# Side-chain changes in a minibinder against a VapC toxin

The starting design was a helical minibinder of 68 residues, modelled against a type II toxin-antitoxin system VapC family toxin from Actinomycetes.

Target sequence: MIYLDTSAVVKLLRRETETDALVKHLDAHPDHNLLTSALTTVEATRALTAIGAADVAARAIRRSDHIEIGDSTIPAVSVTATVLDLARTVPPAVLRSLDAIHLATALLAGDDLHHLITYDKRMIAAAEAVGLRTSTPS

Starting binder: DDEEGLRALRYWLRKYKKDPDNDAAAWLAFRLARILGAESIYDEFFDDEEDYRRFKERAERFWREYYR

Predicted starting complex, target first:
């Protein structure tokens, strides 16, 4: 699986400079299913609303358990007690709580996870420090 | 939930056993075992108290270096 945090998902929902490179990267990995967090449904909706794109969010995100992107559906994993318990202590201490939840969710995929896609430099550093591979297609 | 967590725990333990210098894998396995109440799994992965102590020291070192 390939885990996408909110920074990556938003680029797939609304075109940005990096969107073409991101799509090309995903097309190069057709044997890996995509995954995100239920947290992404909240973060993406609020981010898109803040830039006047609430209609984009409403079409892509009808419930907190998946995100519709083109013809694909990306599962959004529940934020369970186990996710929260891991997120409380995942280093570094300065990592924002929401980023720690994304990281913990990715870590719980274990062997199923191929790499994490993020555009946040703090998330890249935190993920690689705990042994996850990252990609930032651009 | 518990099944997913136990699979992740076994994965991080195996990753540590393949590379005992991987302090991150040690910390993740140590933390997950505690979260899940599954510390009995250590009997499957560590041969003796010294082997377990090395694992614990690696986990604690990673946390001190990265979290503090």
């Amino acid at each position: 699986m390939i885990y996408l945090d909110t920074s990556a998902v938003v680029k797939l929902l609304r075109r940005e400079t990096e969107t073409d490179a991101l799509v090309k990267h995903l097309d190069a990995h057709p044997d890996h299913n995509l995954l995100t967090s239920a947290l992404t449904t909240v973060e993406a909706t609020r981010a898109l609303t803040a830039i006047g794109a609430a209609d984009v969010a409403a079409r892509a995100i009808r419930r907190s358990d998946h995100i519709e992107i083109g013809d694909s559906t990306i599962p959004a994993v529940s934020v369970t007690a186990t996710v929260l318990d891991l997120a409380r202590t995942v280093p570094p201490a300065v990592l924002r709580s929401l980023d720690a939840i994304h990281l913990a969710t990715a870590l719980l995929a274990g062997d199923d996870l191929h790499h994490l896609i993020t555009y946040d430099k703090r998330m890249i550093a935190a993920a690689e420090a705990v042994g996850l591979r990252t990609s930032t297609p651009s | 939930d518990d099944e997913e967590g136990l699979r992740a725990l076994r994965y991080w333990l195996r990753k540590y056993k393949k590379d005992p210098d991987n302090d991150a894998a040690a910390w993740l396995a140590f933390r997950l075992a505690r979260i899940l109440g599954a510390e009995s799994i250590y009997d499957e992965f560590f041969d003796d108290e010294e082997d377990y102590r090395r694992f614990k020291e690696r986990a604690e070192r990673f946390w001190r270096e990265y979290y503090r």

On the binder's first helix, Ala8 lay against target Leu108, Tyr11 against Gly110 and Asp111, and Trp12 against Leu107. The second helix set Trp27, Arg31 and Ile35 along the target stretch from Thr82 to Pro91. Near the binder's C-terminus, Phe62, Tyr66 and Tyr67 gathered around target Pro91. Throughout, positions up to 68 belong to the binder and higher ones to the target.

All structures and binding outcomes here were computed, not measured. Each candidate was made from the best design so far and compared with it.

## F45V/W63F/Y66Q

F45V/W63F/Y66Q left predicted binding essentially unchanged and was not kept. Position 45 lay away from the target, and position 63 only grazed target Thr89 with either ring. Gln66 still touched target Pro91 but lost the tyrosine's contact with Ala129, suggesting that an aromatic ring was dispensable there.

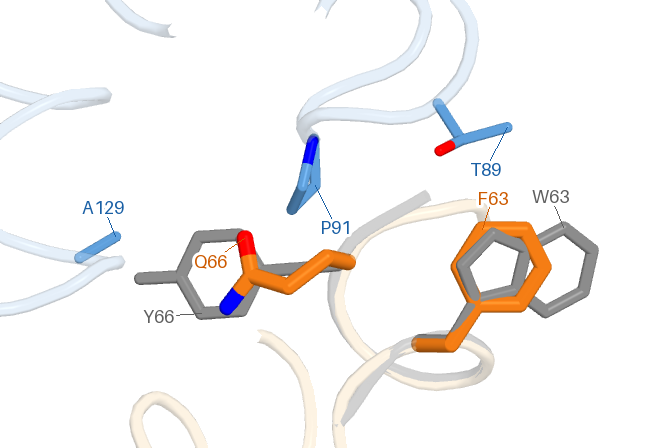
Y66Q and W63F near target Thr89, Pro91 and Ala129, with old side chains in gray, new ones in orange and target residues in blue. Dashes in these pictures mark polar contacts in a single prediction; the description keeps to bonds found in a majority of the models.

## R31T/F46L/Y66Q

R31T/F46L/Y66Q scored about level with the start, which stayed in place. Arg31 had hydrogen-bonded to target Thr89 and the Asp85 backbone, but sat near the positive Arg88. Threonine gave up both the bonds and the repulsion, which may have offset each other. Binder Arg14 also gained a salt bridge to target Asp111, while position 46 remained outside the interface.

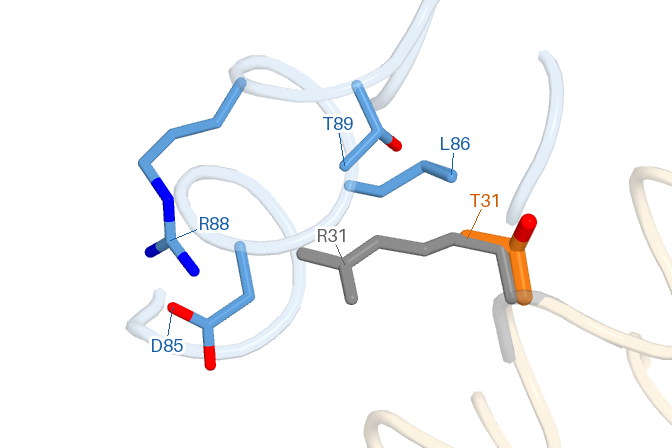
R31T beside target Asp85, Leu86, Arg88 and Thr89.

## W27N/L28I/L36S

With W27N/L28I/L36S, predicted binding fell sharply, and the binder could not be placed reliably. Trp27 had covered target Leu86, Thr89, Val90 and Pro91, while Leu28 had met Leu107 and Leu36 had brushed Thr82. A small, polar asparagine is a poor substitute for a broad indole ring, making W27N a likely, though unproven, cause.

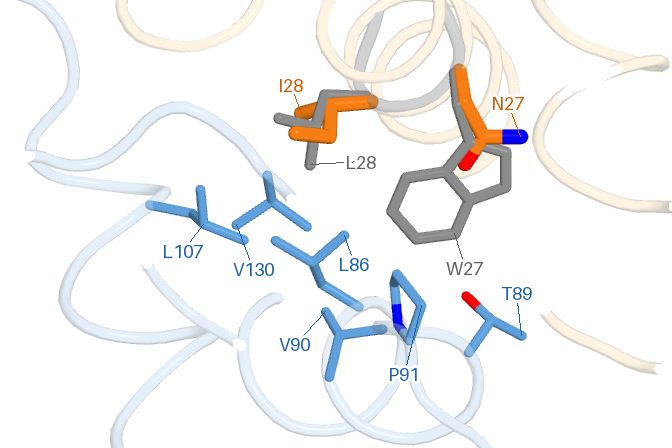
W27N and L28I with target Leu86, Thr89, Val90, Pro91 and Leu107.

## A24Y/R31T/Y67F

A24Y/R31T/Y67F scored far below the start and gave no dependable model of the complex. R31T had been tolerated earlier, which pointed toward the other mutations. Tyrosine may have been too bulky where Ala24 met target Val130, and Phe67 lacked the hydroxyl that probably bonded to the target's Arg88 backbone.

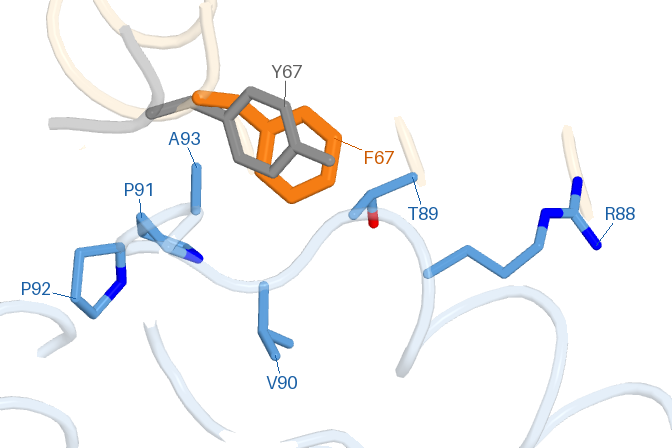
Y67F beside the target stretch from Arg88 to Ala93.

## K15N/A24S/Y66R

K15N/A24S/Y66R improved predicted binding and became the best design so far. Asn15 lost the lysine's faint contact with target Gly131, and Ser24 stayed against Val130. Arg66 rested on target Pro91 but no longer reached Ala129. Binder Trp63 gained a hydrogen bond to the target's Thr89 backbone, which may have contributed, although no single mutation could be credited.

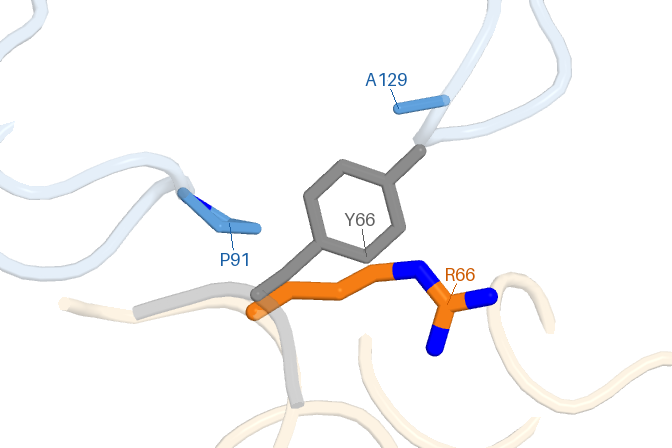
Y66R near target Pro91 and Ala129.

## E4Q/S24A/Y67N

The modelled interaction got weaker with E4Q/S24A/Y67N. Gln4 gained a hydrogen bond to the target's Leu108 backbone, and Ala24 still met Val130. Tyr67, however, had lain along target Thr89 through Ala93 and bonded to the Arg88 backbone, whereas asparagine offered only a bond to the Ala93 backbone. Losing that broad cover probably outweighed the new bonds.

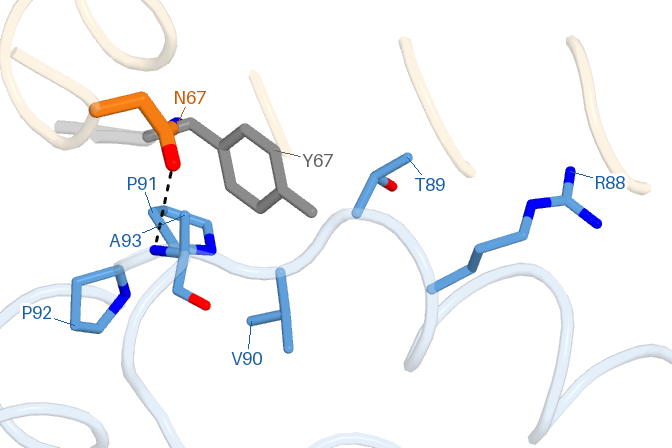
Y67N against target residues Arg88 to Ala93.

## D2H/E4M/R66L

D2H/E4M/R66L greatly reduced predicted binding. His2 lost a marginal contact with target Thr82, Met4 settled on Leu108, and Leu66 stayed on Pro91. Nearby, binder Trp63 lost its bond to target Thr89, and Tyr67 traded its bond to the Arg88 backbone for bonds to Thr89 and Val90. These shifts did not clearly explain so large a drop.

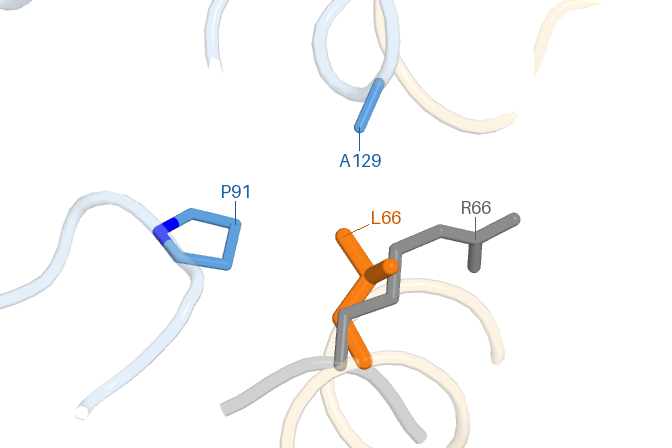
R66L near target Pro91 and Ala129.

## E4Q/L13A

E4Q/L13A strengthened the modelled interaction, and both mutations were carried forward. Glu4 had hardly reached target Leu108, whereas Gln4 hydrogen-bonded to the backbone of Leu108 and Ala109. An amide can donate to backbone carbonyls, which a charged carboxylate cannot. That made E4Q the likelier contributor, though position 13, away from the target, could have acted through the binder's fold.

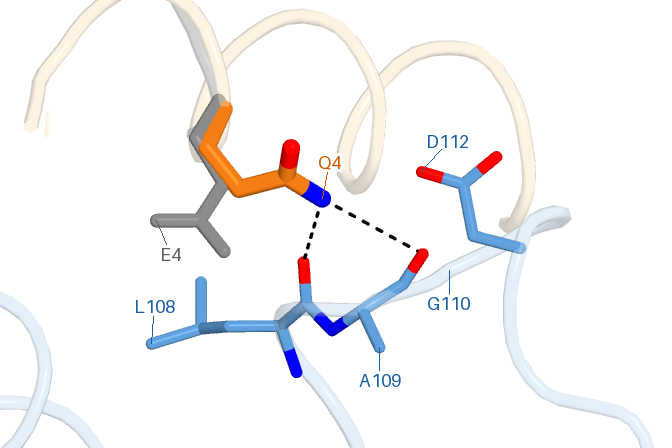
E4Q with target Leu108, Ala109, Gly110 and Asp112.

## L6E/S24A/Y67N

Predicted binding dropped steeply with L6E/S24A/Y67N. Position 6 made no lasting target contact, and Ala24 remained on target Val130. Asn67 touched target Pro91 and Ala93 but gave up the rest of the tyrosine's footprint, while binder Arg68 lost its backbone bond to Ala93. As with the earlier S24A/Y67N pairing, the C-terminal grip appeared to loosen.

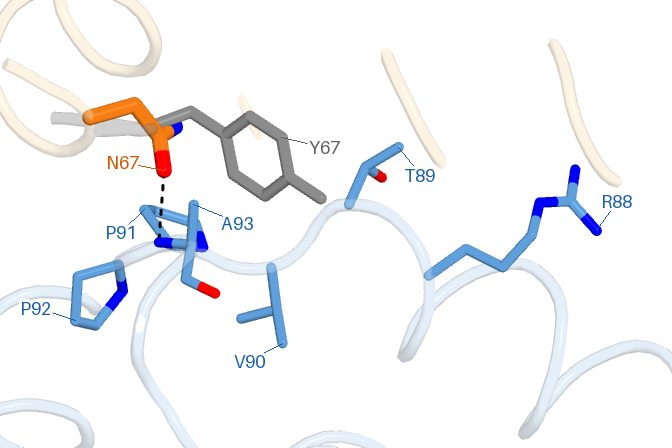
Y67N alongside the target segment from Arg88 to Ala93.

## D1S/W12Y/W63F

D1S/W12Y/W63F scored above the best design so far and replaced it. Tyr12 preserved the tryptophan's packing and backbone hydrogen bond at target Leu107, though not its contact with Leu132. Phe63 stayed on target Thr89 without a hydrogen bond, and Ser1 lost a faint contact with Thr80. Binder Gln4 now leaned on target Leu108 instead of bonding to it. The smaller rings evidently fitted, but the contacts did not account for the gain.

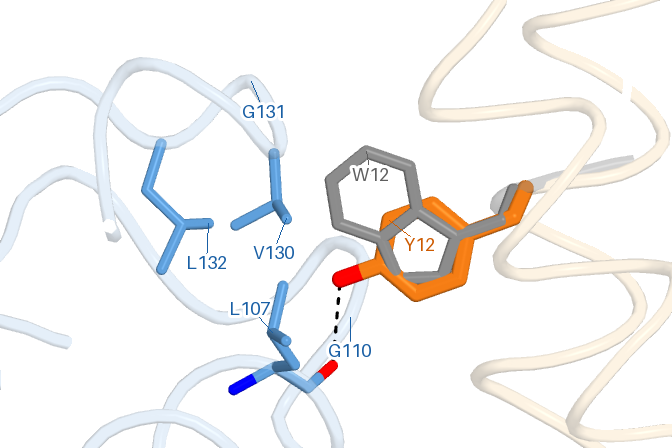
W12Y with target Leu107, Gly110, Val130, Gly131 and Leu132.

## Q4V/W27Y/R66I

Q4V/W27Y/R66I was expected to hurt binding badly. Tyr27 formed hydrogen bonds with target Thr89 but uncovered Leu86 and Val90. Val4 scarcely reached target Leu108, and although Ile66 stayed on Pro91, binder Arg68 lost its backbone bonds to Ala93 and Val94. The new polar contacts, including a salt bridge from binder Arg7 to target Asp112, apparently could not compensate.

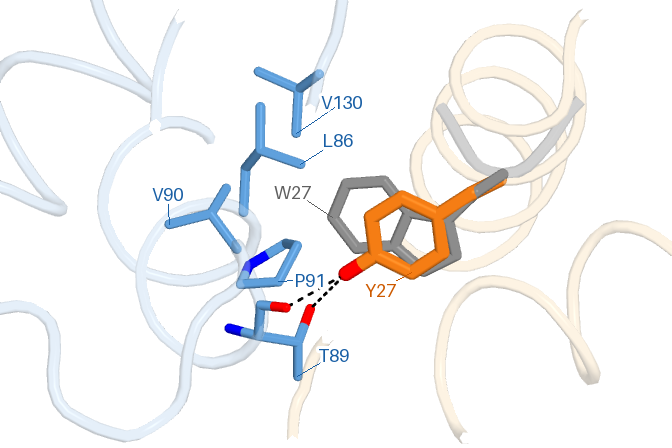
W27Y with target Leu86, Thr89, Val90, Pro91 and Val130.

## W27F/L32T/R66K

W27F/L32T/R66K made the modelled interaction much weaker. Phe27 reached target Thr89 and Pro91 but, like tyrosine, missed Leu86 and Val90. Thr32 lost light contacts with target Leu86 and Leu108, while Lys66 remained on Pro91. The recurring gap suggested that position 27 needed the full breadth of tryptophan.

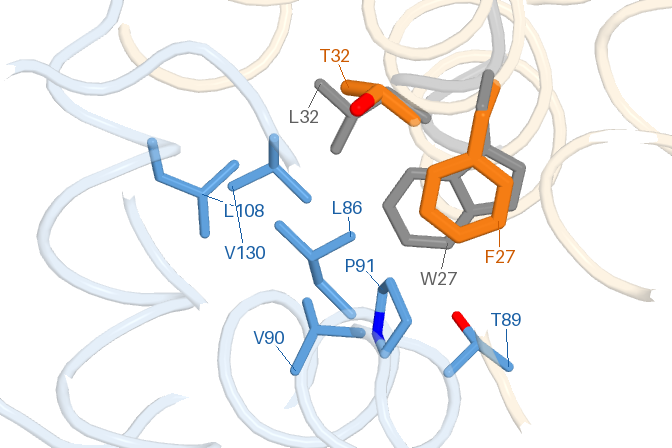
W27F and L32T near target Leu86, Thr89, Val90, Pro91 and Leu108.

## Y11L/Y67F/R68I

Y11L/Y67F/R68I reduced predicted binding. Leu11 still met target Gly110 and Asp111. Phe67 retained the tyrosine's packing and gained a backbone bond to target Ala93, but lost the bond to Arg88. Ile68 left the interface, giving up backbone bonds to Ala93 and Val94. Ring packing alone may therefore have been insufficient to secure the binder's tail.

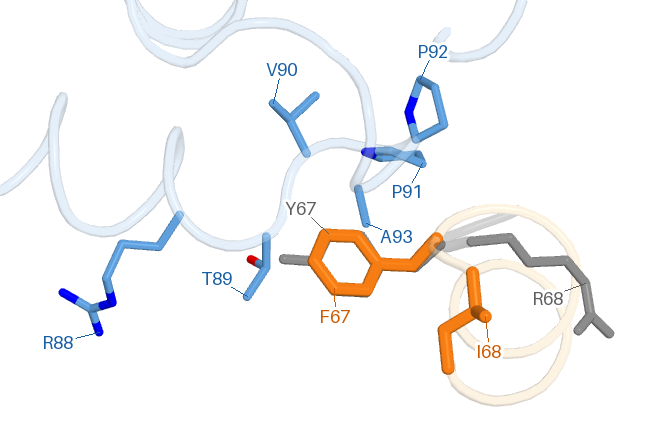
Y67F and R68I beside target Arg88 to Ala93.

## D2A/A8L/R68H

D2A/A8L/R68H scored far below the best design so far, with no trustworthy placement on the target. Ala8 had sat against target Leu108, where a leucine might have pushed the first helix away. Asp2 had only skimmed target Thr82, but R68H may also have disturbed the tail's backbone pairing with Ala93 and Val94.

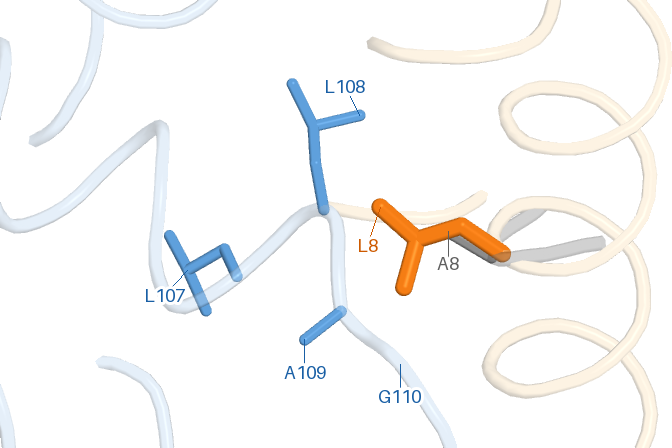
A8L laid onto the earlier design's pose, beside target Leu107, Leu108, Ala109 and Gly110.

## Y11H/I35N/F63Q

A large loss of predicted binding followed Y11H/I35N/F63Q. His11 kept the contacts with target Gly110 and Asp111. Asn35 bonded to the target's Asp85 backbone but abandoned Thr82 and Leu86, and Gln63 came away from Thr89. Binder Arg31 lost its hydrogen bonds too. Polar amides seemed poorly suited to positions where nonpolar side chains had covered the target.

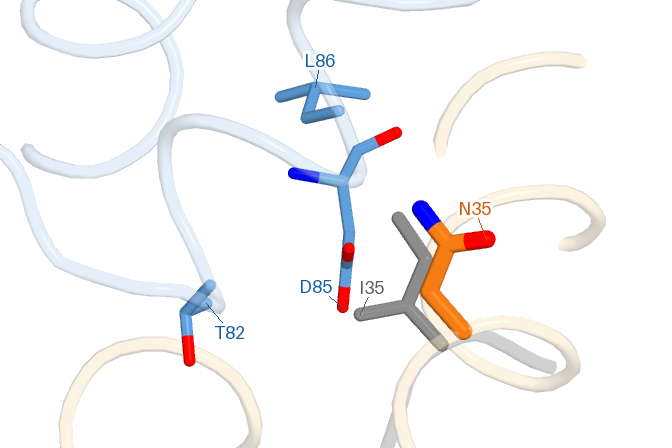
I35N with target Thr82, Asp85 and Leu86.

## W27Y/F62E/Y67K

W27Y/F62E/Y67K weakened the modelled interaction severely. Tyr27 again missed target Leu86 and Val90, Glu62 lost the phenylalanine's hold on Pro91 and Val130, and Lys67 only brushed Ala93. Together the mutations stripped away much of the aromatic cover around target Pro91, probably replacing it with charges that were better off in water.

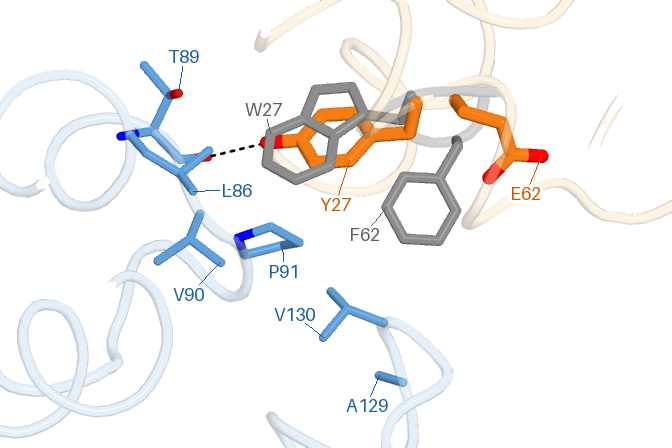
W27Y and F62E around target Leu86, Thr89, Val90, Pro91, Ala129 and Val130.

## L32I/I35T/L36F

Predicted binding was strongly reduced by L32I/I35T/L36F, even though Ile32 packed more firmly on target Leu108 and Phe36 on Thr82. The shorter Thr35 lost target Leu86, and binder Phe62 slipped off Pro91. Uncovering Leu86 may have been costly, as may placing a new β-branched residue, which suits helices less well, at position 32.

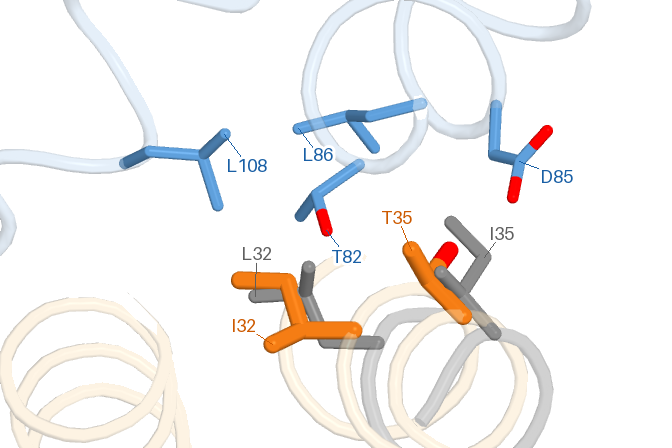
I35T and L32I with target Thr82, Asp85, Leu86 and Leu108.

## R31N/I35G/Y67I

R31N/I35G/Y67I scored much lower and produced no reliable bound arrangement. Glycine removed the side chain that had covered target Thr82, Asp85 and Leu86, and may have destabilized the binder's helix. Asn31 was probably too short to reproduce the arginine's bonds, while Ile67 had neither ring nor hydroxyl for the target's Pro91 region.

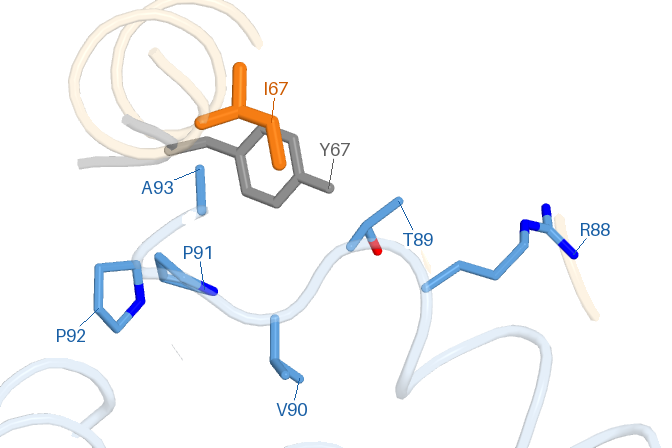
Y67I next to target residues Arg88 to Ala93.

## G5I/Y67H

G5I/Y67H was expected to hurt binding substantially. Ile5 added packing on target Thr82 and Leu108, but binder Gln4 lost its contact with Leu108. His67 bonded to the target's Thr89 backbone and covered only Pro91 and Ala93, while binder Arg68 lost its backbone pairing. Either crowding at position 5 or the smaller ring at 67 could have been responsible.

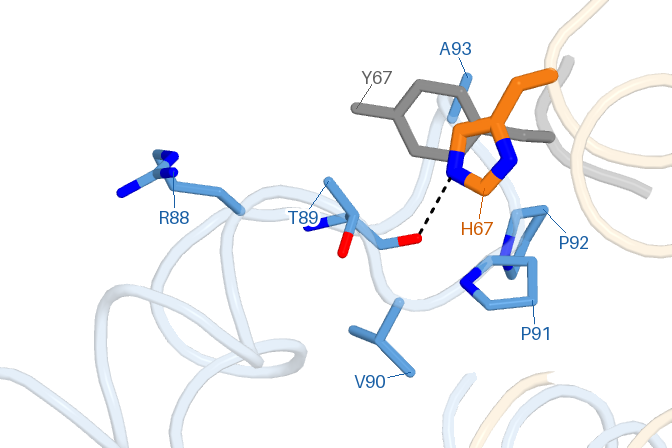
Y67H with the target stretch from Arg88 to Ala93.

## The resulting design

The best design overall combined K15N/A24S/Y66R, E4Q/L13A and D1S/W12Y/W63F. It scored far above the start, and its interface was predicted with confidence.

Final binder: SDEQGLRALRYYARNYKKDPDNDSAAWLAFRLARILGAESIYDEFFDDEEDYRRFKERAERFFRERYR

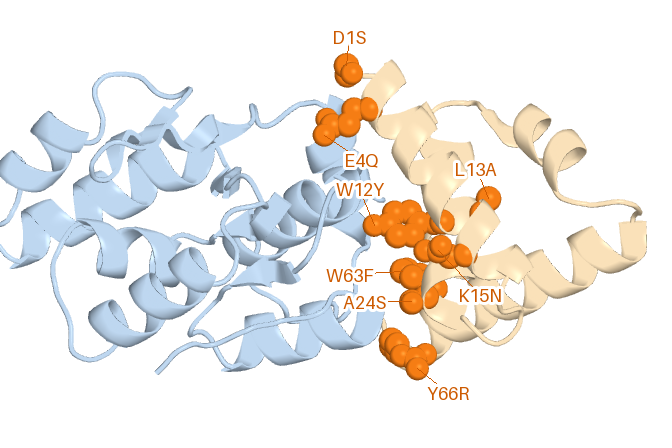
The whole final complex, with the target in pale blue, the binder in pale orange and side chains that differ from the start as orange spheres.

## What the target asked of a binder

The predictions favored broad, nonpolar cover of the target from Leu86 to Ala93. Binder Trp27 spanned Leu86 and Thr89 to Pro91, Ile35 covered Thr82, Asp85 and Leu86, and Phe62 bridged Pro91 and Val130. Tyr67 supplied both a ring along the Pro91 loop and a bond to the Arg88 backbone, with Arg68 pairing to Ala93 and Val94 through its own backbone. Every candidate that replaced Trp27, Ile35 or Tyr67 scored lower, although none changed those residues alone.

Around target Leu107 and Leu108, the favored binder had Ala8, Leu28, a hydrogen-bonding aromatic at 12 and a neutral amide at 4. A small residue at 24 suited target Val130, with serine also bonding to its backbone. Position 63 accepted tryptophan or phenylalanine. Arginine was favored at 66, while Arg31 appeared replaceable by threonine.

The predictions argued against shrinking the main anchors or making them polar, and more tentatively against adding bulk at binder positions 5, 8 and 24. New hydrogen bonds and salt bridges did not rescue candidates that gave up the nonpolar packing around target Leu86 and Pro91.